Editing a nanobody against an invasion associated locus B family protein

The target is an invasion associated locus B family protein from Saccharibacter, or possibly one domain of it.

Target sequence: MMKKVFLLALLGWMVMGPQEGAQAASSLPDGVTSLNETYQDWSLSCHVKDNQTDCSVTQQAYDSKTQQRFFSIKFRPQGDQTHGVALLPFGLDLNHGLTIVTDGLPVGDIYSFTTCLPEGCIVPLDLDEGQFSALEKSQHASLSFMTLSGHVMKLPLSSAGLEKALERAHALTR

Starting nanobody, numbered sequentially rather than by an antibody scheme: EVQLVESGGGLVQAGGSLRLSCVASGITDSIRFQAWYRQPPGNERDWVATIEFDDTDYADSVKGRFTVSRDNAKNTLYLQMNSLEPEDTATYYCWDSKRDIWGQGTLVTVSS

The predicted pose of the binder on its target:
């Protein structure tokens, strides 16, 4: 009479507590998945996608007669950086590029057009902290570019609310 | 290298006029923004006027009295100053944005 030894194989289930590498930026208030706020002449829009909060700060200008967009400018915080893009109409001298002018003086470099889409021509805008400060504190800002006829044109760009909108966007994304 | 040289400064009575010149030498490529600044005695340097191609802009204190212009064939920037006031007394500097260079300045003195 021999006892059958029952070898209980301890299935050591490694506790797979999900160490989710949650790359959560700050969550939007009250757990919402989208947020829209207005800061004077700038619109803040945030969305939560794939556990990441993505915010943008936008100004658009329209022709009052045709209701067509003159321009769109958008800034997006990404970490400690802020990336910008401008959308401009067709019919420009693309080789001239785009300049941001504040209180009669250029801010940053001459920005190059990269491509034109059905919505308009795209210009990436990468400003450093000092250049953002100059724009945010300006009394008169504009986008400066050249028409195909060789004339420099300036479109008004409002800095009203930009500082608070960017501060809010950075706070919501880290 | 590229140099900027201002001229045309001097002593003038209030209500008078002066024309400043800024000659750029050694420029081999395009010119973008160029500007006039002024530094009143004992004060900081202040922006006066800017030009890029056919586009001009002015400080409020000089608008309607001063005119910035450019002769591309001579690489010369001009500042026409009319209806001068004692408060316009300063050393005037030209600036080239693309090269971030300054001239040595030209003194304007407006007597009352």

Every structure and outcome here is a computed prediction, and none has been measured.

Problem: Do the CDR2 edits E52L and F53G undermine what the baseline, our best design so far, does well?

Solution: Yes, predicted binding falls sharply. Binder F53 lies against target H96, M146 and V152, while E52 only grazes H96, S144 and V152. The candidate has no reliable pose. Glycine removes the ring and loosens the backbone, which may matter, but leucine could share the blame.

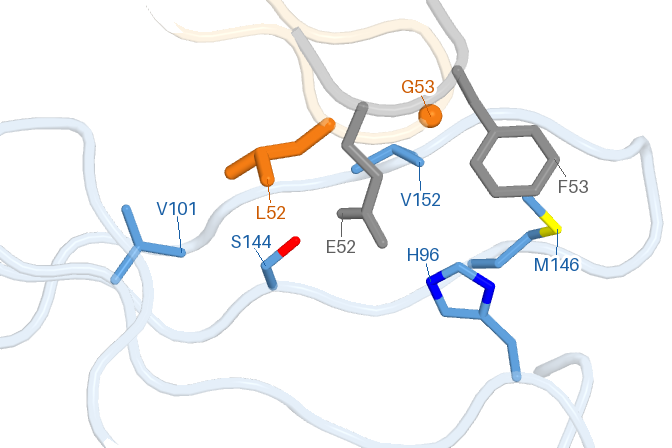
E52L and F53G overlaid on the baseline pose near target H96, M146 and V152, with old side chains gray, new ones orange and target residues blue. These views use one predicted model apiece and draw its polar contacts as dashes; the text goes by what most predictions agree on, which may be fewer bonds.

Problem: Do D54T and D55W in CDR2 disrupt association with the target?

Solution: Yes, modelled association is badly disrupted. Binder D54 hydrogen bonds to target H151 and the V152 backbone, and D55 touches V152 and forms a salt bridge with K154. Replacing both removes two negative charges and adds bulk, perhaps explaining why no clear pose emerges.

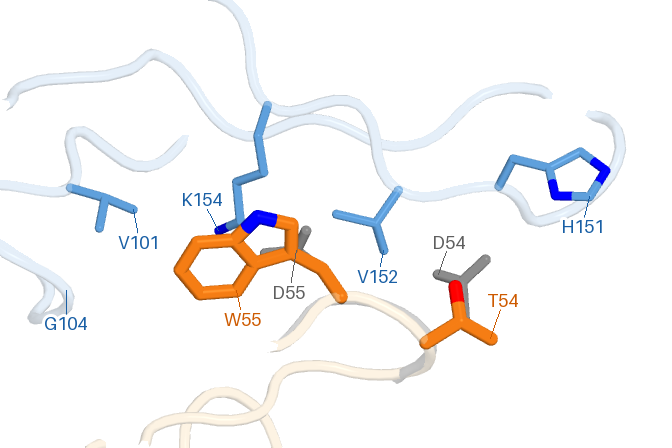
D54T and D55W beside target H151, V152 and K154.

Problem: What is the binding consequence of F53Y with D54L?

Solution: Greatly reduced binding is predicted, with the pose uncertain. Tyrosine keeps the kind of ring that meets target H96, M146 and V152, but leucine's side chain cannot hydrogen bond as D54 does. That makes D54L a suspect, though the pair cannot be separated.

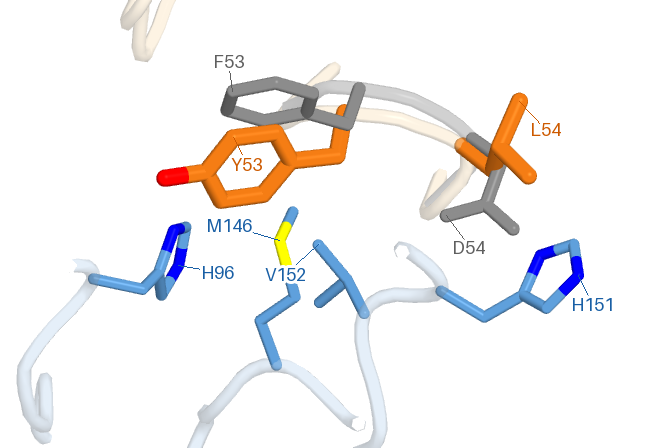
F53Y and D54L overlaid on the baseline pose near target H96, M146, H151 and V152.

Problem: If we make R32F and E52L, do we lose affinity?

Solution: Yes, predicted affinity falls a long way. Binder R32, in CDR1, hydrogen bonds to the side chain and backbone of target H96 and leans on I110. Phenylalanine offers no such bonds, and leucine removes another polar group. The model cannot place this candidate with confidence.

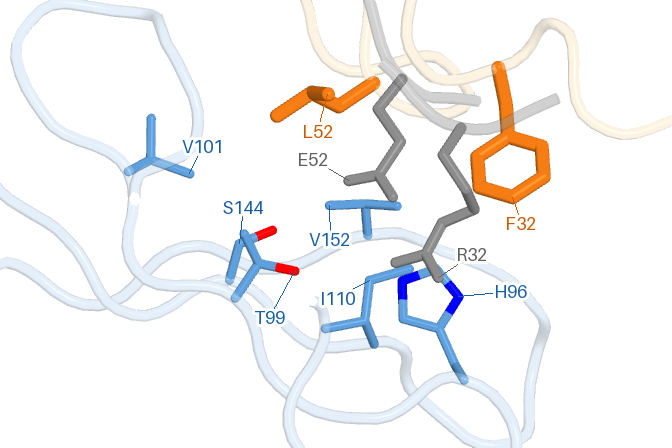
R32F and E52L overlaid on the baseline pose near target H96, I110, S144 and V152.

Problem: Is the candidate with R32Q and E52Q a stronger binder than the baseline, or a weaker one?

Solution: A much weaker one, by prediction, and without a dependable pose. Glutamine can still hydrogen bond, but it is neutral and shorter than arginine. Polarity alone seems insufficient, whether for R32's grip on target H96 or for E52 near S144.

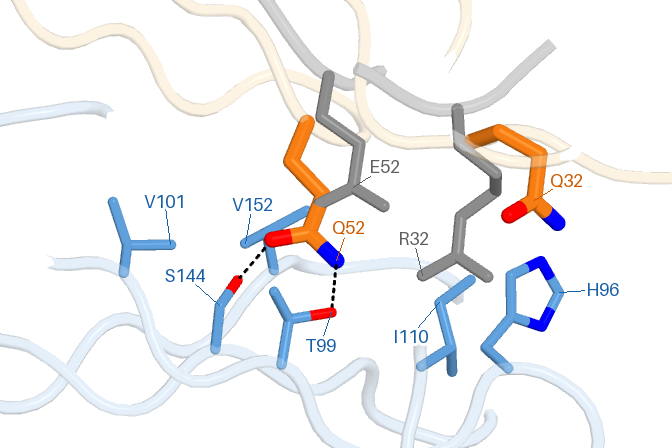
R32Q and E52Q near target H96, I110, S144 and V152.

Problem: Do D54M and D57S in CDR2 undermine the baseline's hold on the target?

Solution: Yes, they severely undermine predicted binding, and no pose is trustworthy. Methionine gives up D54's polar link to target H151. Binder D57 sits against target G104 and pairs with K154, a salt bridge that serine cannot form. Either loss could be responsible.

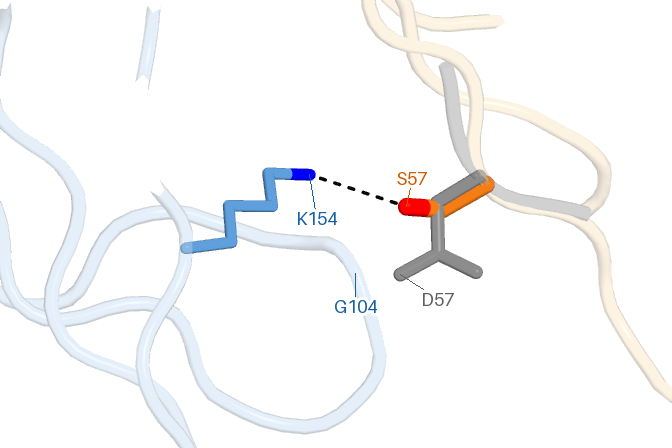
D57S beside target G104 and K154.

Problem: Do D29G and E52L disrupt association?

Solution: Yes, computed association suffers heavily and the pose is unresolved. Binder D29, in CDR1, has no lasting target contact, and E52 only skims target H96, S144 and V152. The contacts do not explain a drop this large.

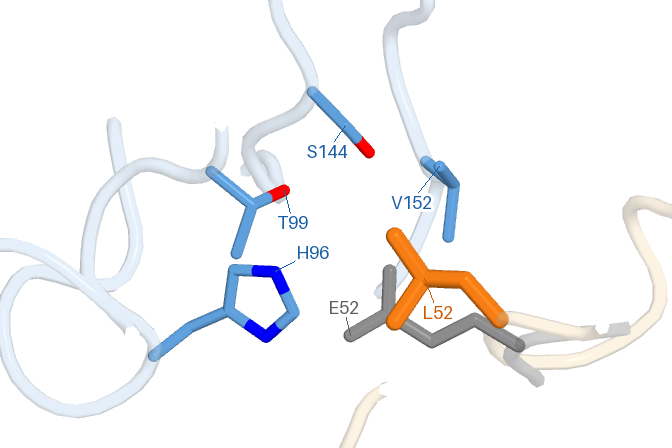
E52L near target H96, T99, S144 and V152.

Problem: How do the CDR1 edits R32Y and A35G affect binding?

Solution: Predicted binding is much reduced, with no convincing pose. Tyrosine may be too rigid to reproduce R32's hydrogen bonds to target H96. Binder A35 has no steady contact, but glycine there could destabilize the nanobody itself.

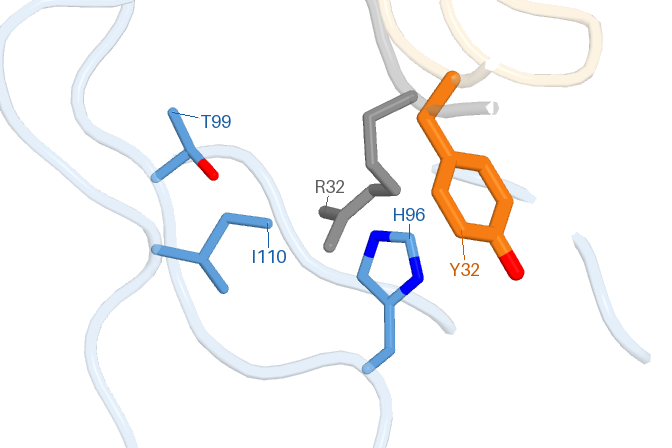
R32Y overlaid on the baseline pose near target H96, T99 and I110.

Problem: If we make F53R and the CDR3 edit W95I, do we lose affinity?

Solution: No, we gain predicted affinity, and both edits enter the baseline. R53 gives up target H96 but keeps M146 and V152, plausibly through its long hydrocarbon stem. W95 brushes target L105 and P106, while the smaller I95 brushes only L105.

The surrounding contacts shift too. Binder R32 trades its hydrogen bond to the target H96 backbone for one to T99. In the framework, Y37 gains a hydrogen bond to the target D103 backbone, and W47 leaves L105 and picks up H140. Binder D57 lets go of target G104. The nanobody may be seated better, though neither edit can be credited alone.

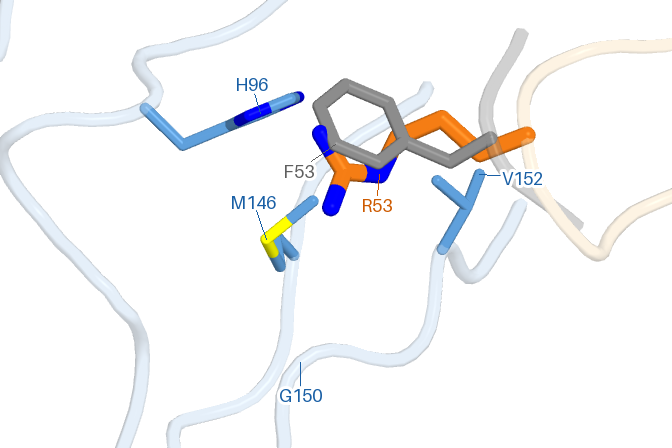
F53R near target H96, M146 and V152.

Problem: Do D29G and D57Y give a stronger binder or a weaker one?

Solution: A far weaker one is predicted, with no settled pose. Binder D29 still lacks a steady contact, and D57 now only grazes target H140 and K154. Lost charge near that lysine or added bulk might matter, but such light contacts explain little.

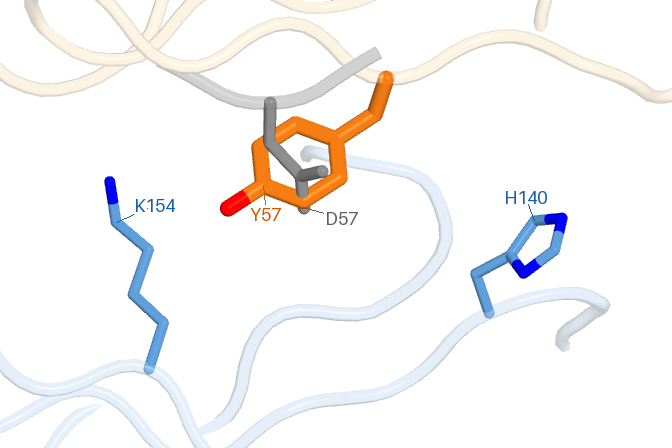
D57Y beside target H140 and K154.

Problem: Do F33V and D55M undermine what the baseline does well?

Solution: Yes, modelled binding drops steeply and the pose becomes unreliable. Binder F33, in CDR1, covers target T99, V101 and P106, a span probably too wide for valine. Methionine might keep D55's contact with target V152, but cannot form its salt bridge with K154.

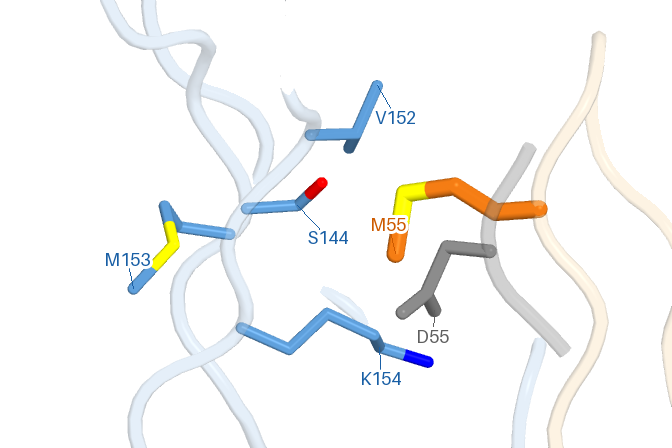
D55M beside target S144, V152 and K154.

Problem: Do I31P in CDR1 and R53Y in CDR2 disrupt association?

Solution: No, predicted association is promoted, and both edits join the baseline. Where R53 meets target M146 and V152, Y53 rests on H96 and M146, partners that suit an aromatic ring. Neither I31 nor P31 holds a target contact, although proline may stiffen the loop. Either edit could supply the gain, which comes even as binder R32 leaves target I110 and D54 loses its hydrogen bonds to target H151 and V152. The earlier F53Y candidate carried different partner edits, so its drop need not reflect the tyrosine.

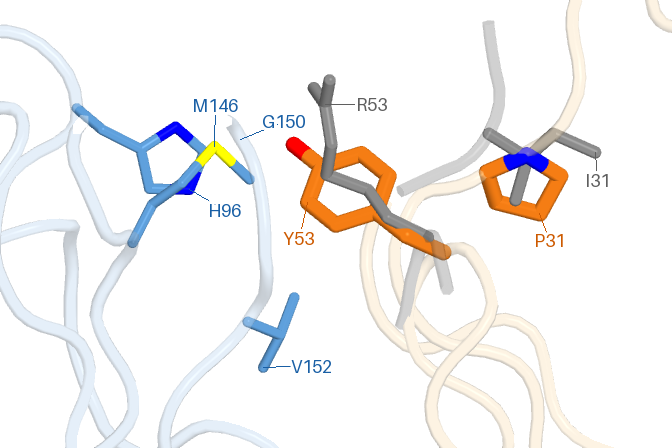
I31P and R53Y, with target H96, M146 and V152.

Problem: What do Y58T in CDR2 and S97G in CDR3 do to binding?

Solution: Predicted binding is essentially unaltered, so the baseline stays. Binder position 58 has no steady contact with either side chain. S97 sits against target P106, whereas G97 only brushes L105 and P106, suggesting that this small contact contributes little.

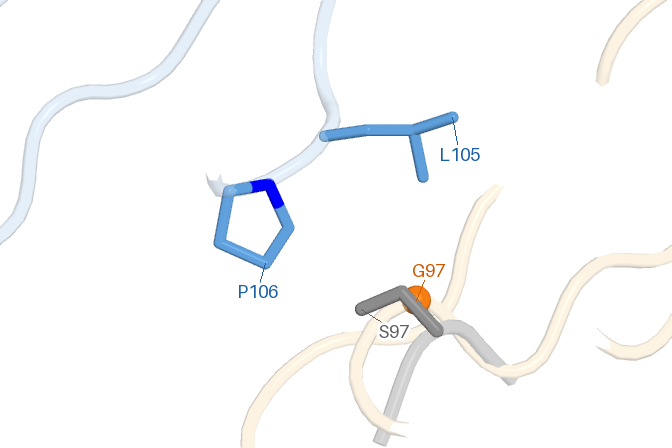
S97G beside target L105 and P106.

Problem: If we make D29G and Y53G, do we lose affinity?

Solution: Yes, predicted affinity falls sharply. Binder position 29 has no steady contact before or after, while G53 loses tyrosine's contacts with target H96 and M146. Binder S97 also leaves target P106. R32 regains target I110 and D54 recovers its hydrogen bonds to H151 and V152, but these do not compensate. The missing ring is a likely cause, although an indirect effect of D29G remains possible.

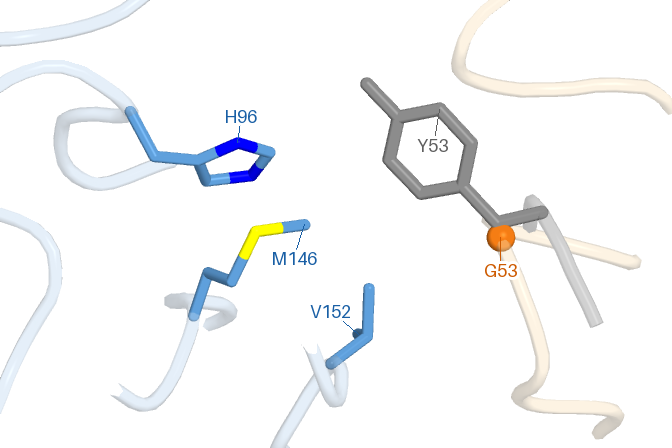
Y53G near target H96, M146 and V152.

Problem: Is the candidate with F33L and Y53F a stronger binder or a weaker one?

Solution: A much weaker one in the model, lacking a credible pose. Leucine is hydrophobic but has no flat ring to lay across target T99, V101 and P106. Y53F removes only a hydroxyl from the side chain facing target H96 and M146. Since the starting design docks with F53, suspicion leans toward F33L, without proof.

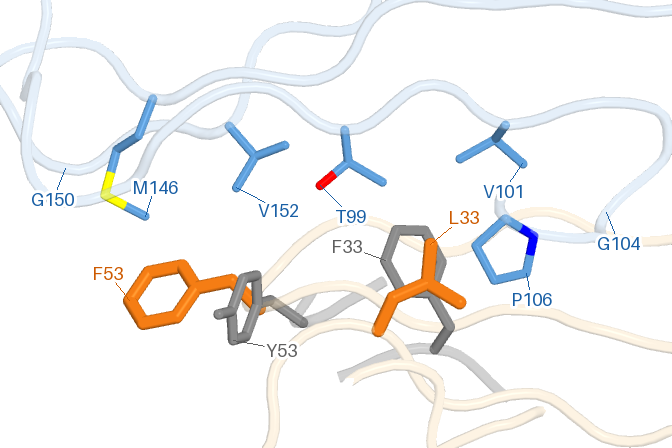
F33L and Y53F near target T99, V101, P106 and M146.

The best design overall carries I31P, F53Y and W95I. It is predicted to bind far better than the start, with a confidently modelled interface.

Final sequence: EVQLVESGGGLVQAGGSLRLSCVASGITDSPRFQAWYRQPPGNERDWVATIEYDDTDYADSVKGRFTVSRDNAKNTLYLQMNSLEPEDTATYYCIDSKRDIWGQGTLVTVSS

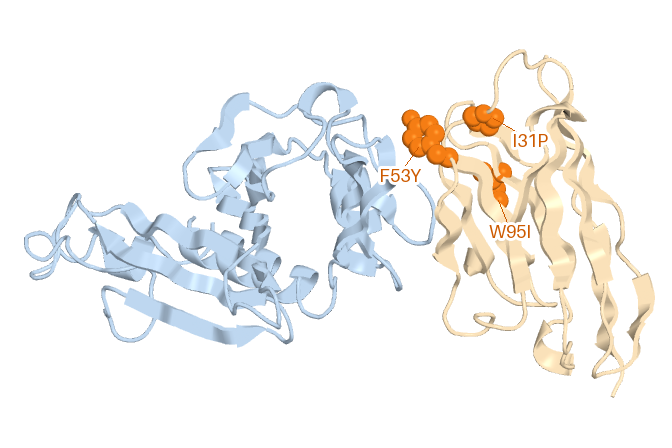
The final complex, with the target pale blue, the binder pale orange and the side chains that differ from the start as orange spheres.

So what does this target want? The predictions favor aromatic cover for two patches, with binder F33 on target T99, V101 and P106, and Y53 on target H96 and M146. Position 53 also accommodates phenylalanine or arginine, so a substantial side chain seems to be the shared requirement.

Around the target's D103 to P106 loop, they favor a mix of packing and backbone hydrogen bonds. Binder Y37 and T50 bond to the backbone of target D103 and G104, respectively. Binder W47 lies against target D103, G104 and H140, I95 against L105, and S97 against P106, though that last contact looks dispensable.

They also favor keeping the charged residues. Binder R32 hydrogen bonds to target T99. Binder E52 and D55 both touch target V152 and form salt bridges with K154, and E52, initially marginal, also hydrogen bonds to S144.

The predictions disfavor glycine at binder position 53, smaller aliphatic residues at 33, and replacing R32 or the acidic residues at 29, 52, 54, 55 and 57. Because every edit comes paired with another, these cautions apply most firmly to the combinations tried.